Q: What surface of the target does this binder cover?

A: A patch of strands and loops, where hydrophobic side chains lie beside exposed backbone.

Q: The target is the sporulation protein YabP from a Clostridiales bacterium: MNTENIKEHSISLKDRSKAALSGILSIDGFDENNIVMRTCNGGLTIQGSGLHIDRFDSVTGDMTISGTVDAIVYFEVRKSGKKTLFGGKRG

The starting binder is a nanobody: QVQLVESGGGLVQAGGSLRLSCAASGITFRIIGVGWYRQAPGKERELVAGIDLRTGFIYYADSVKGRFTISRDNAKNTVYLQMNSLKPEDTAVYYCAARVYLGGYKIYWGQGTQVTVSS

The predicted pose of the binder on its target:
């Protein structure tokens, strides 16, 4: 058994325009203004404009995002574990 | 506790197509994400395509966008990579990997399948 435990979440943001993230488990919804995710340490919403997911490795949990970042908001996941503050993309 | 077996590799002329399969066995209902990776001799392994099985989000590397398609068949516990318009630079060993939730998150790798694209 090859075991790489994903135990650690991080975010590194440069110039409010490029973010490198780790520990991402899934993407619950996204558009150019909001990216809503599940991390190993809770829910995460990145808010801004022109947001784009440049890369997401759904196996390792590594992600890069570009655009203008206005806010980084963590939240607790309280219901069935899969539901977040948004049930999906605001469309 | 999860095993992955790749198949579908082989030799193909440039411009041709192949479909790779990643068949999963074991506690497959715990798989939450699957990725296809490739490694050419002397190069680092790179992510080619991935799927988040919880939400259906799909990622493709720029070098394969529009040519490769990842898909799944839940009844067969299999994830596919359809590779069209193949180029010599697609030549590599292709691996699948799965992220599994078992009281923590773990990654399982297949043994790989060779893809060779002749010019």

How should I read the results?

A: Every structure and binding verdict here is computed, not measured. Numbering runs sequentially along each chain, without an antibody scheme. Each design makes swaps in the parent, the best binder so far.

Q: Binder Gly33 grazes target Ser58 and Val59, Ala98 grazes target Val59, and Tyr108 target Asn2. What does Gly33→Ala/Ala98→Val/Tyr108→Trp do to binding?

A: Nothing notable; predicted binding holds steady, and the parent stays. Ala33 settles against target Ser58 and Val59, and Trp108 against Met1 and Thr3. Hydrogen bonds to target Ser58 and Ile27 disappear elsewhere, perhaps cancelling the gains.

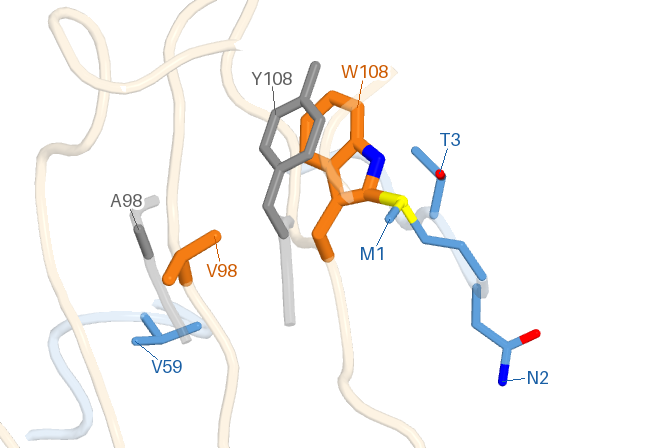
Tyr108→Trp and Ala98→Val near target Met1, Asn2, Thr3 and Val59, with old side chains gray, new ones orange and target residues blue. Dashes in these pictures mark polar contacts in a single prediction; a bond that most other predictions lack is treated as absent in the text.

Q: Binder Gly35 skims target Val59, while Tyr105 contacts target Leu25 and Ile6, pairing backbones with the latter. Suppose Gly35→Lys/Tyr105→Trp were present. Would this be a poorer binder?

A: Yes, far poorer by prediction. No reliable bound arrangement emerges. Lysine may not fit where glycine sat, but neither swap is isolated.

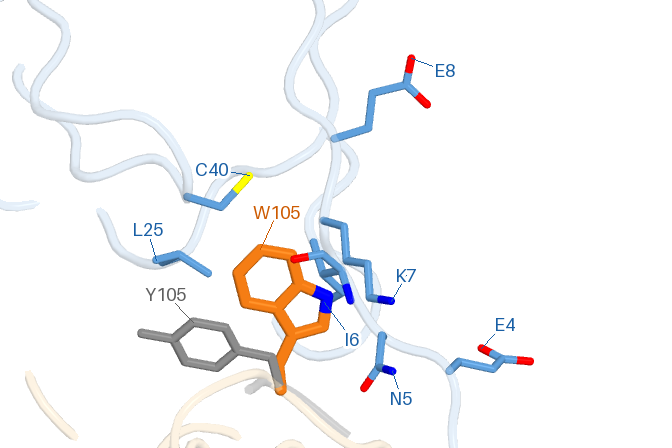
Tyr105→Trp overlaid on the parent's pose, near target Ile6 and Leu25.

Q: Binder Asp52 rests against target Ser26 and hydrogen-bonds to the Ile27 backbone. Is Asp52→Gln worth pursuing?

A: No, it is predicted to bind worse. Gln52 keeps both contacts, and binder Arg54 even gains a salt bridge to target Asp28, so the contacts don't explain the decline.

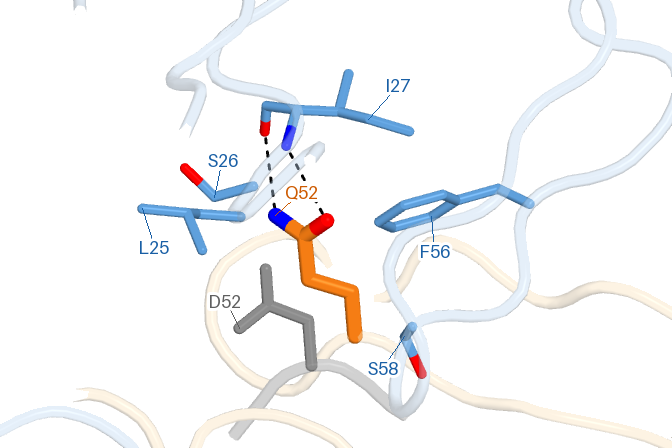
Asp52→Gln beside target Ser26 and Ile27.

Q: Binder Tyr59 lies against target Arg55 and Phe56, and Ala97 against target Val59. What does Tyr59→Lys/Ala97→Leu do?

A: It greatly weakens predicted binding and leaves the binder's placement uncertain. Lysine might repel target Arg55, or leucine might crowd target Val59.

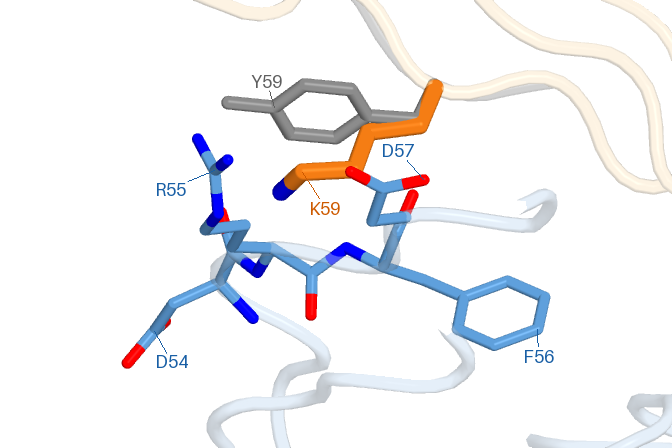
Tyr59→Lys overlaid on the parent's pose, near target Arg55 and Phe56.

Q: Suppose Asp52→Asn/Tyr105→Asp were present, changing the partners of target Ser26 and Ile27, and of Ile6 and Leu25. Would binding suffer?

A: Yes, the modelled binder is poorer. Asn52 hydrogen-bonds to the target backbone at Leu25 instead of Ile27. Asp105 keeps the pairing with target Ile6 but loses Leu25, an unfavorable neighbor for a carboxylate. Either change could be responsible.

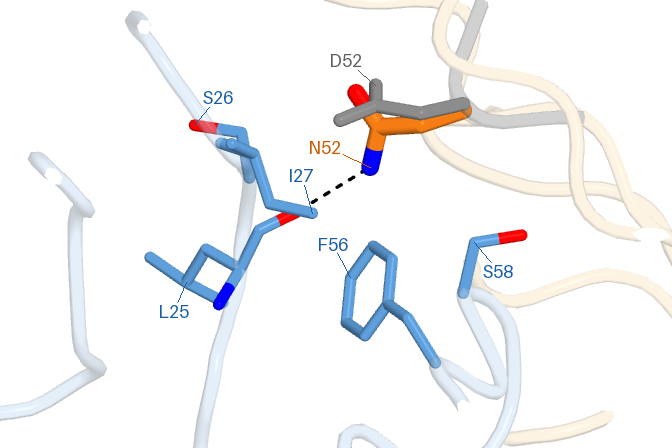
Asp52→Asn among target Leu25, Ser26, Ile27, Phe56 and Ser58.

Q: Binder Thr55 hydrogen-bonds to the target's Ile27 backbone, Tyr59 meets target Arg55 and Phe56, and Gly104 has no lasting contact. Is Thr55→Ser/Tyr59→Thr/Gly104→Glu worth pursuing?

A: Yes, it is predicted to bind far better and becomes the parent. Thr59 stays against target Arg55 and hydrogen-bonds to the Phe56 backbone. Ser55 touches target Ile27 without the old bond, and Glu104 brushes target Asn5. Binder Asp52 and Arg54 gain contacts with target Phe56 and Ser26, respectively. Threonine's short reach may suit the exposed strand, though no swap can take sole credit.

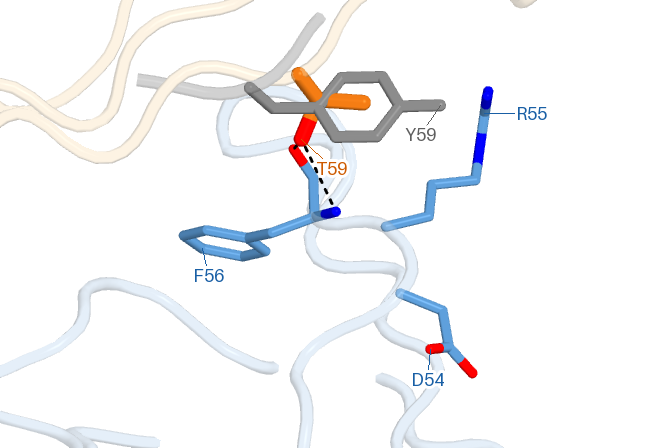
Tyr59→Thr beside target Asp54, Arg55 and Phe56.

Q: Binder Phe57 nestles among target Ile27, Phe30, Ile53 and Phe56. Binder Arg99 spans target Ile6, Leu25 and Val59, hydrogen-bonding to nearby backbone. What does Phe57→Tyr/Arg99→Leu do?

A: It sharply weakens predicted binding, with no dependable complex to inspect. Leucine cannot make arginine's side-chain hydrogen bonds, and tyrosine brings a hydroxyl to a greasy patch; both plausibly hurt.

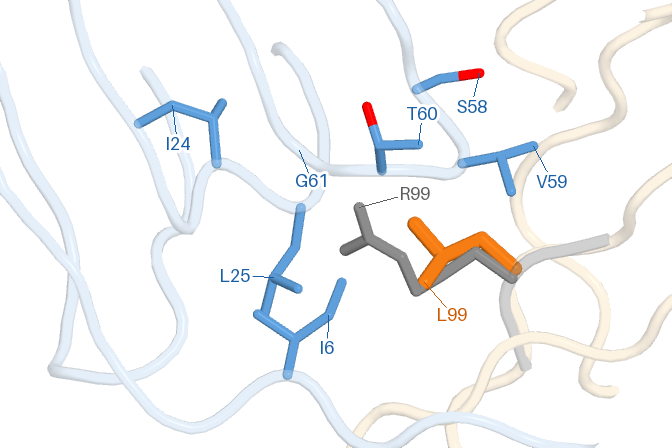
Arg99→Leu overlaid on the parent's pose, near target Ile6, Leu25 and Val59.

Q: Binder Ser55 touches target Ile27, and Lys106 skims target Thr3 through Asn5. Binder Ile107 contacts target Glu4, Ile6 and Val59, pairing backbones with Glu4. Would Ser55→Arg/Lys106→Phe/Ile107→Val make a poorer binder?

A: Yes, a much poorer one in the model. Arg55 reaches the target's Asp28 backbone and Phe106 stays peripheral, but Val107 retains only target Val59. Binder Asp52 also loses target Ser26 and Ile27. Those losses probably outweigh the gain.

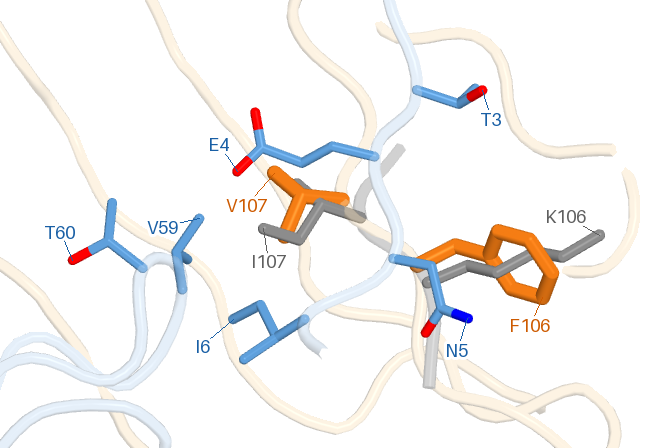
Ile107→Val and Lys106→Phe near target Glu4, Asn5, Ile6 and Val59.

Q: Binder Asp52 now touches target Ser26 and Phe56 while bonding to the Ile27 backbone. Is Asp52→Thr worth pursuing?

A: No, predicted binding is far worse. Thr52 keeps the packing but loses the hydrogen bond. Binder Ser55 picks up a bond to that backbone, yet Leu47, Arg54 and Ser55 each lose packing contacts. Aspartate may help seat this whole region.

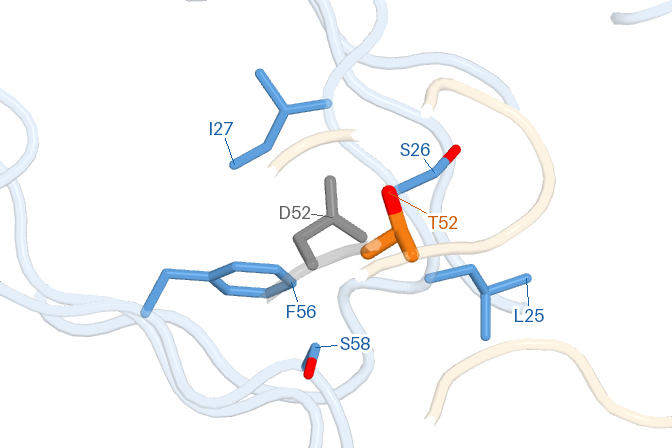
Asp52→Thr near target Ser26, Ile27 and Phe56.

Q: Binder Gly35 sits by target Val59, and Phe57 in the hydrophobic patch around target Phe30. What does Gly35→Leu/Phe57→Trp do?

A: It weakens computed binding severely, and no trustworthy placement results. Both swaps add bulk, so crowding is plausible, as with the earlier lysine at binder position 35.

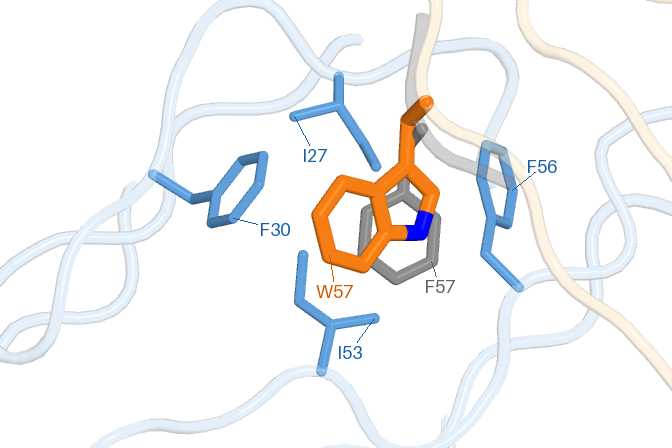
Phe57→Trp overlaid on the parent's pose, among target Ile27, Phe30, Ile53 and Phe56.

Q: Binder Val34 grazes target Ser58 and Val59, Thr59 holds target Arg55 and Phe56, and Tyr105 now just leans on target Leu25. Suppose Val34→Leu/Thr59→Met/Tyr105→Ile were present. Would binding suffer?

A: Yes, heavily, by prediction. The complex is too uncertain to read. Methionine lacks the hydroxyl that bonds to target Phe56, which is one possible cause.

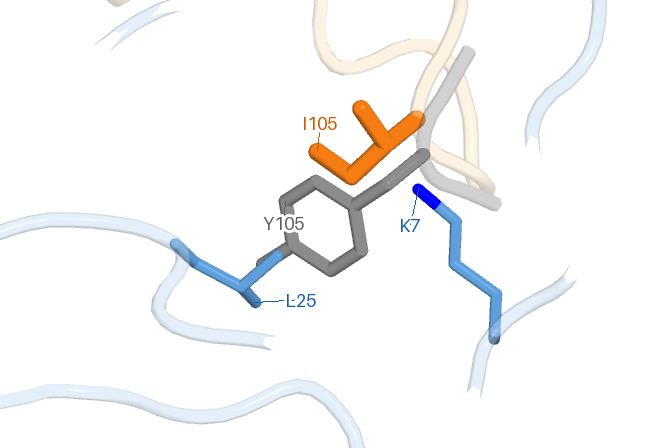
Tyr105→Ile near target Lys7 and Leu25.

Q: Binder Ile107 pairs with target Glu4 and touches Ile6 and Val59. Is Ile107→Leu worth pursuing?

A: No, it is expected to bind worse. Like valine earlier, leucine keeps only target Val59 and loses the backbone pairing. Isoleucine's particular shape seems to matter beyond its hydrophobicity.

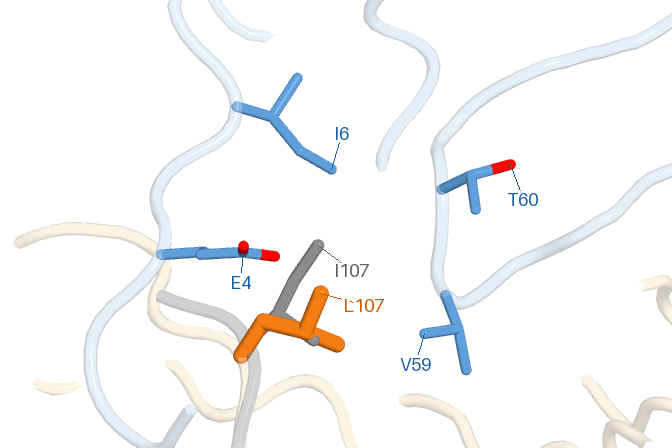
Ile107→Leu among target Glu4, Ile6, Val59 and Thr60.

Q: Binder Ile32 contacts target Leu25, and Arg54 touches target Ser26 close to target Arg38. What does Ile32→Gly/Arg54→Ala do?

A: It strengthens predicted binding, and this design becomes the parent. Gly32 has no stable contact and Ala54 only brushes target Ser26, but binder Arg99 gains a hydrogen bond to the target's Leu25 backbone. Relieving repulsion between the positive charges may help, as may glycine's flexibility; the swaps aren't separated.

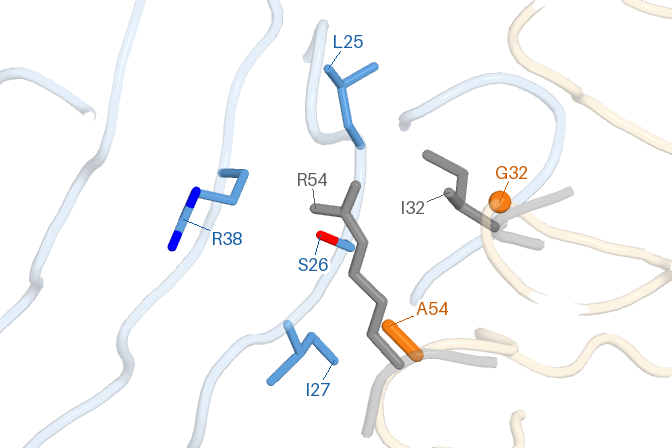
Arg54→Ala and Ile32→Gly near target Leu25, Ser26 and Arg38.

Q: Binder Ala97 rests on target Val59, which Ala98 only skims. Would Ala97→Phe/Ala98→Tyr make a poorer binder?

A: Yes, far poorer as modelled. Phe97 still meets target Val59, while Tyr98 finds no steady partner. Despite some new contacts elsewhere, binder Leu47 loses target Arg55, and Ile51 its hydrogen bond to target Ser58. The large rings may shift how the binder sits.

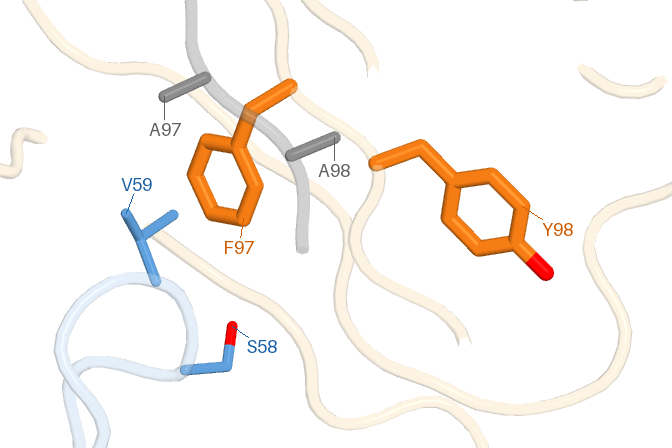
Ala97→Phe and Ala98→Tyr near target Ser58 and Val59.

Q: Binder Ile31 makes no consistent target contact. Is Ile31→Leu worth pursuing?

A: Not for binding; the prediction is about unchanged, and the parent stays. Leucine finds no partner either, which probably explains the indifference.

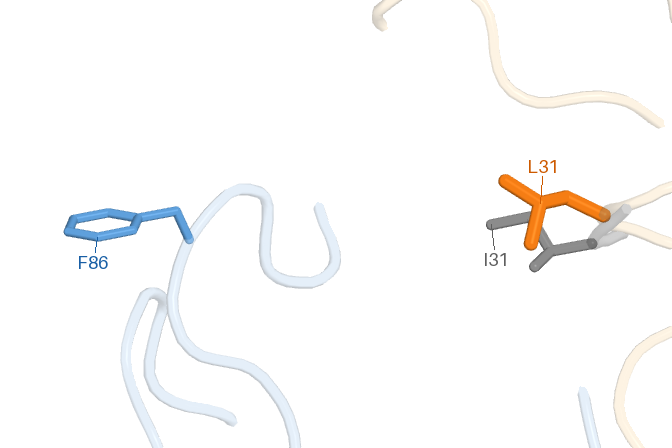
Ile31→Leu with target Phe86.

Q: Binder Arg99 lies across target Ile6, Leu25 and Val59, bonding to the backbone of Leu25, Ser58 and Val59. What does Ile31→Leu/Arg99→Leu do?

A: It greatly weakens predicted binding, leaving no credible docking. Since Ile31→Leu alone is neutral, losing Arg99 is the likely cause. Leucine offers a hydrophobic surface, but no donors for backbone carbonyls.

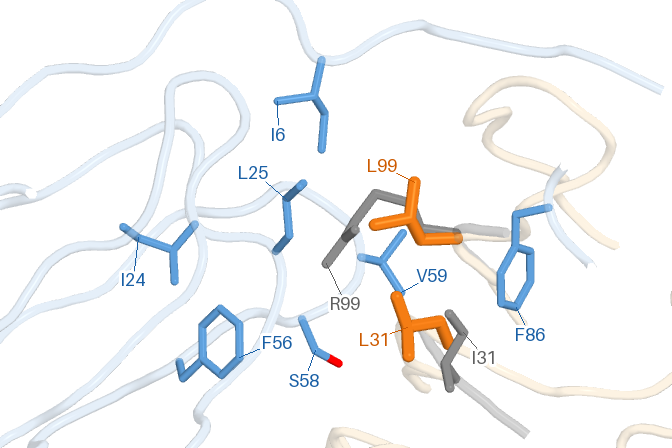
Arg99→Leu and Ile31→Leu overlaid on the parent's pose, with target Leu25, Ser58, Val59 and Phe86.

Q: Binder Arg30 has no regular partner, Phe57 occupies the hydrophobic patch, and Ile107 holds target Glu4 and Val59. Suppose Arg30→Gln/Phe57→Trp/Ile107→Asn were present. Would the binder be poorer?

A: Yes, by a large predicted margin. Gln30 stays unengaged, and Trp57 touches the same residues as phenylalanine. Asn107 bonds to the target's Val59 backbone but loses Glu4. That echoes the other swaps at 107, though tryptophan may contribute.

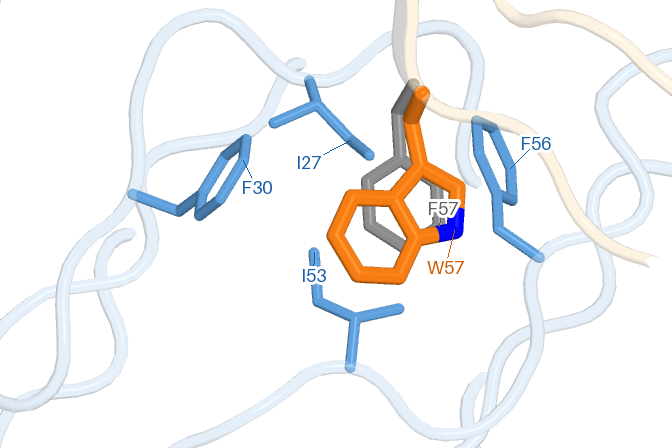
Phe57→Trp among target Ile27, Phe30, Ile53 and Phe56.

Q: With binder Phe57 in that patch and Arg99 bonded to the target backbone, what does Phe57→Trp/Arg99→Trp do?

A: Predicted binding weakens drastically, and the bound geometry is unresolved. A rigid indole probably cannot reproduce arginine's spread of hydrogen bonds, although both swaps remain suspects.

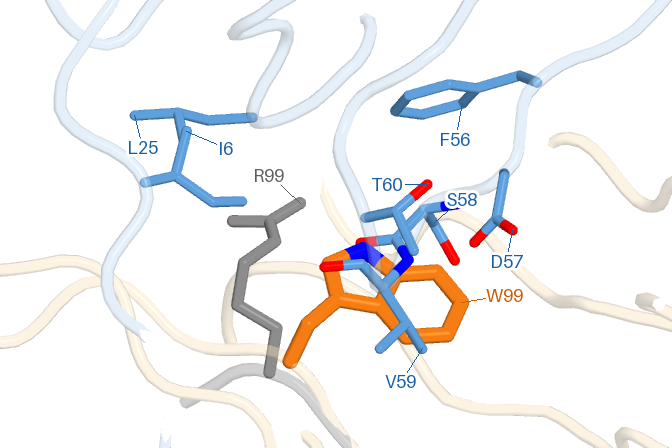
Arg99→Trp overlaid on the parent's pose, near target Ile6, Leu25, Ser58 and Val59.

Q: Binder Tyr105 leans on target Leu25. Suppose Tyr105→His were present. Would this be a poorer binder?

A: No, it is predicted to be a better one, and it becomes the parent. His105 keeps target Leu25 and restores the backbone pairing with Ile6 seen at the start, although binder Arg99 loses its bond to target Val59. The smaller ring may let the backbones align while still covering the leucine.

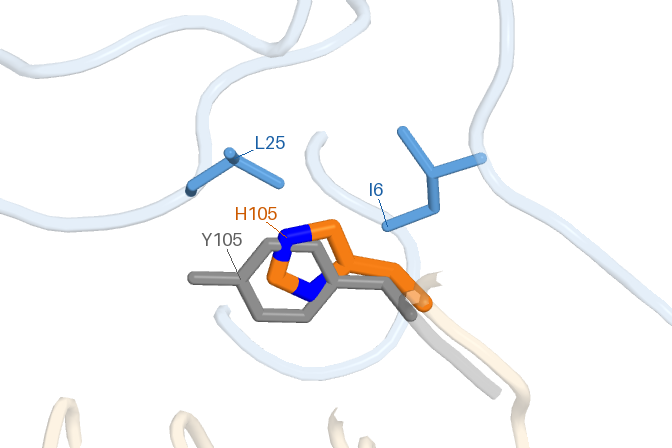
Tyr105→His beside target Ile6 and Leu25.

Q: Which design is best overall?

A: The one carrying Ile32→Gly/Arg54→Ala/Thr55→Ser/Tyr59→Thr/Gly104→Glu/Tyr105→His. Its interface is confidently modelled, and it is predicted to bind far better than the start.

Its sequence is: QVQLVESGGGLVQAGGSLRLSCAASGITFRIGGVGWYRQAPGKERELVAGIDLASGFITYADSVKGRFTISRDNAKNTVYLQMNSLKPEDTAVYYCAARVYLGEHKIYWGQGTQVTVSS

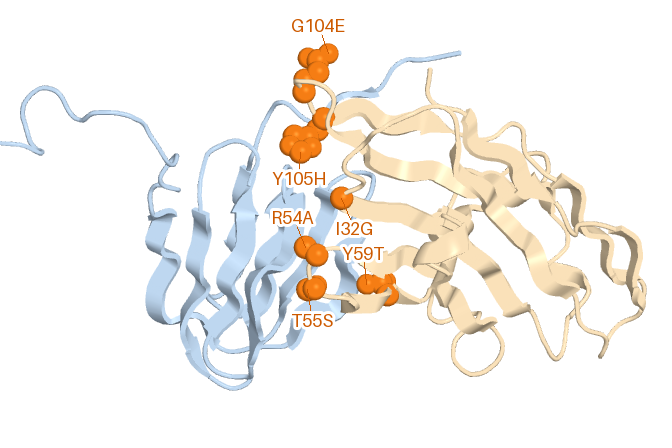
The whole final complex, target pale blue and binder pale orange, with side chains that differ from the start as orange spheres.

Q: What does this target want from a binder?

A: The predictions favor hydrogen bonds to its exposed backbone, backed by well-fitted hydrophobic contacts. In the binder's CDR2, that means Asp52 bonding to target Ile27, Thr59 offering a hydroxyl to target Phe56, and Phe57 covering target Ile27, Phe30, Ile53 and Phe56.

In CDR3, they favor Arg99 bridging the target backbone at Leu25 and Ser58, with compact, aromatic His105 and branched Ile107 pairing backbones with target Ile6 and Glu4. Framework Tyr37 and Leu47 cover target Asp57, though neither is varied.

They disfavor replacing binder Asp52 or Ile107, even with close relatives, or making Arg99 hydrophobic. Less certainly, because those swaps come in groups, they argue against extra bulk at binder positions 35, 57 and 97, and against a positive charge at 54, beside target Arg38.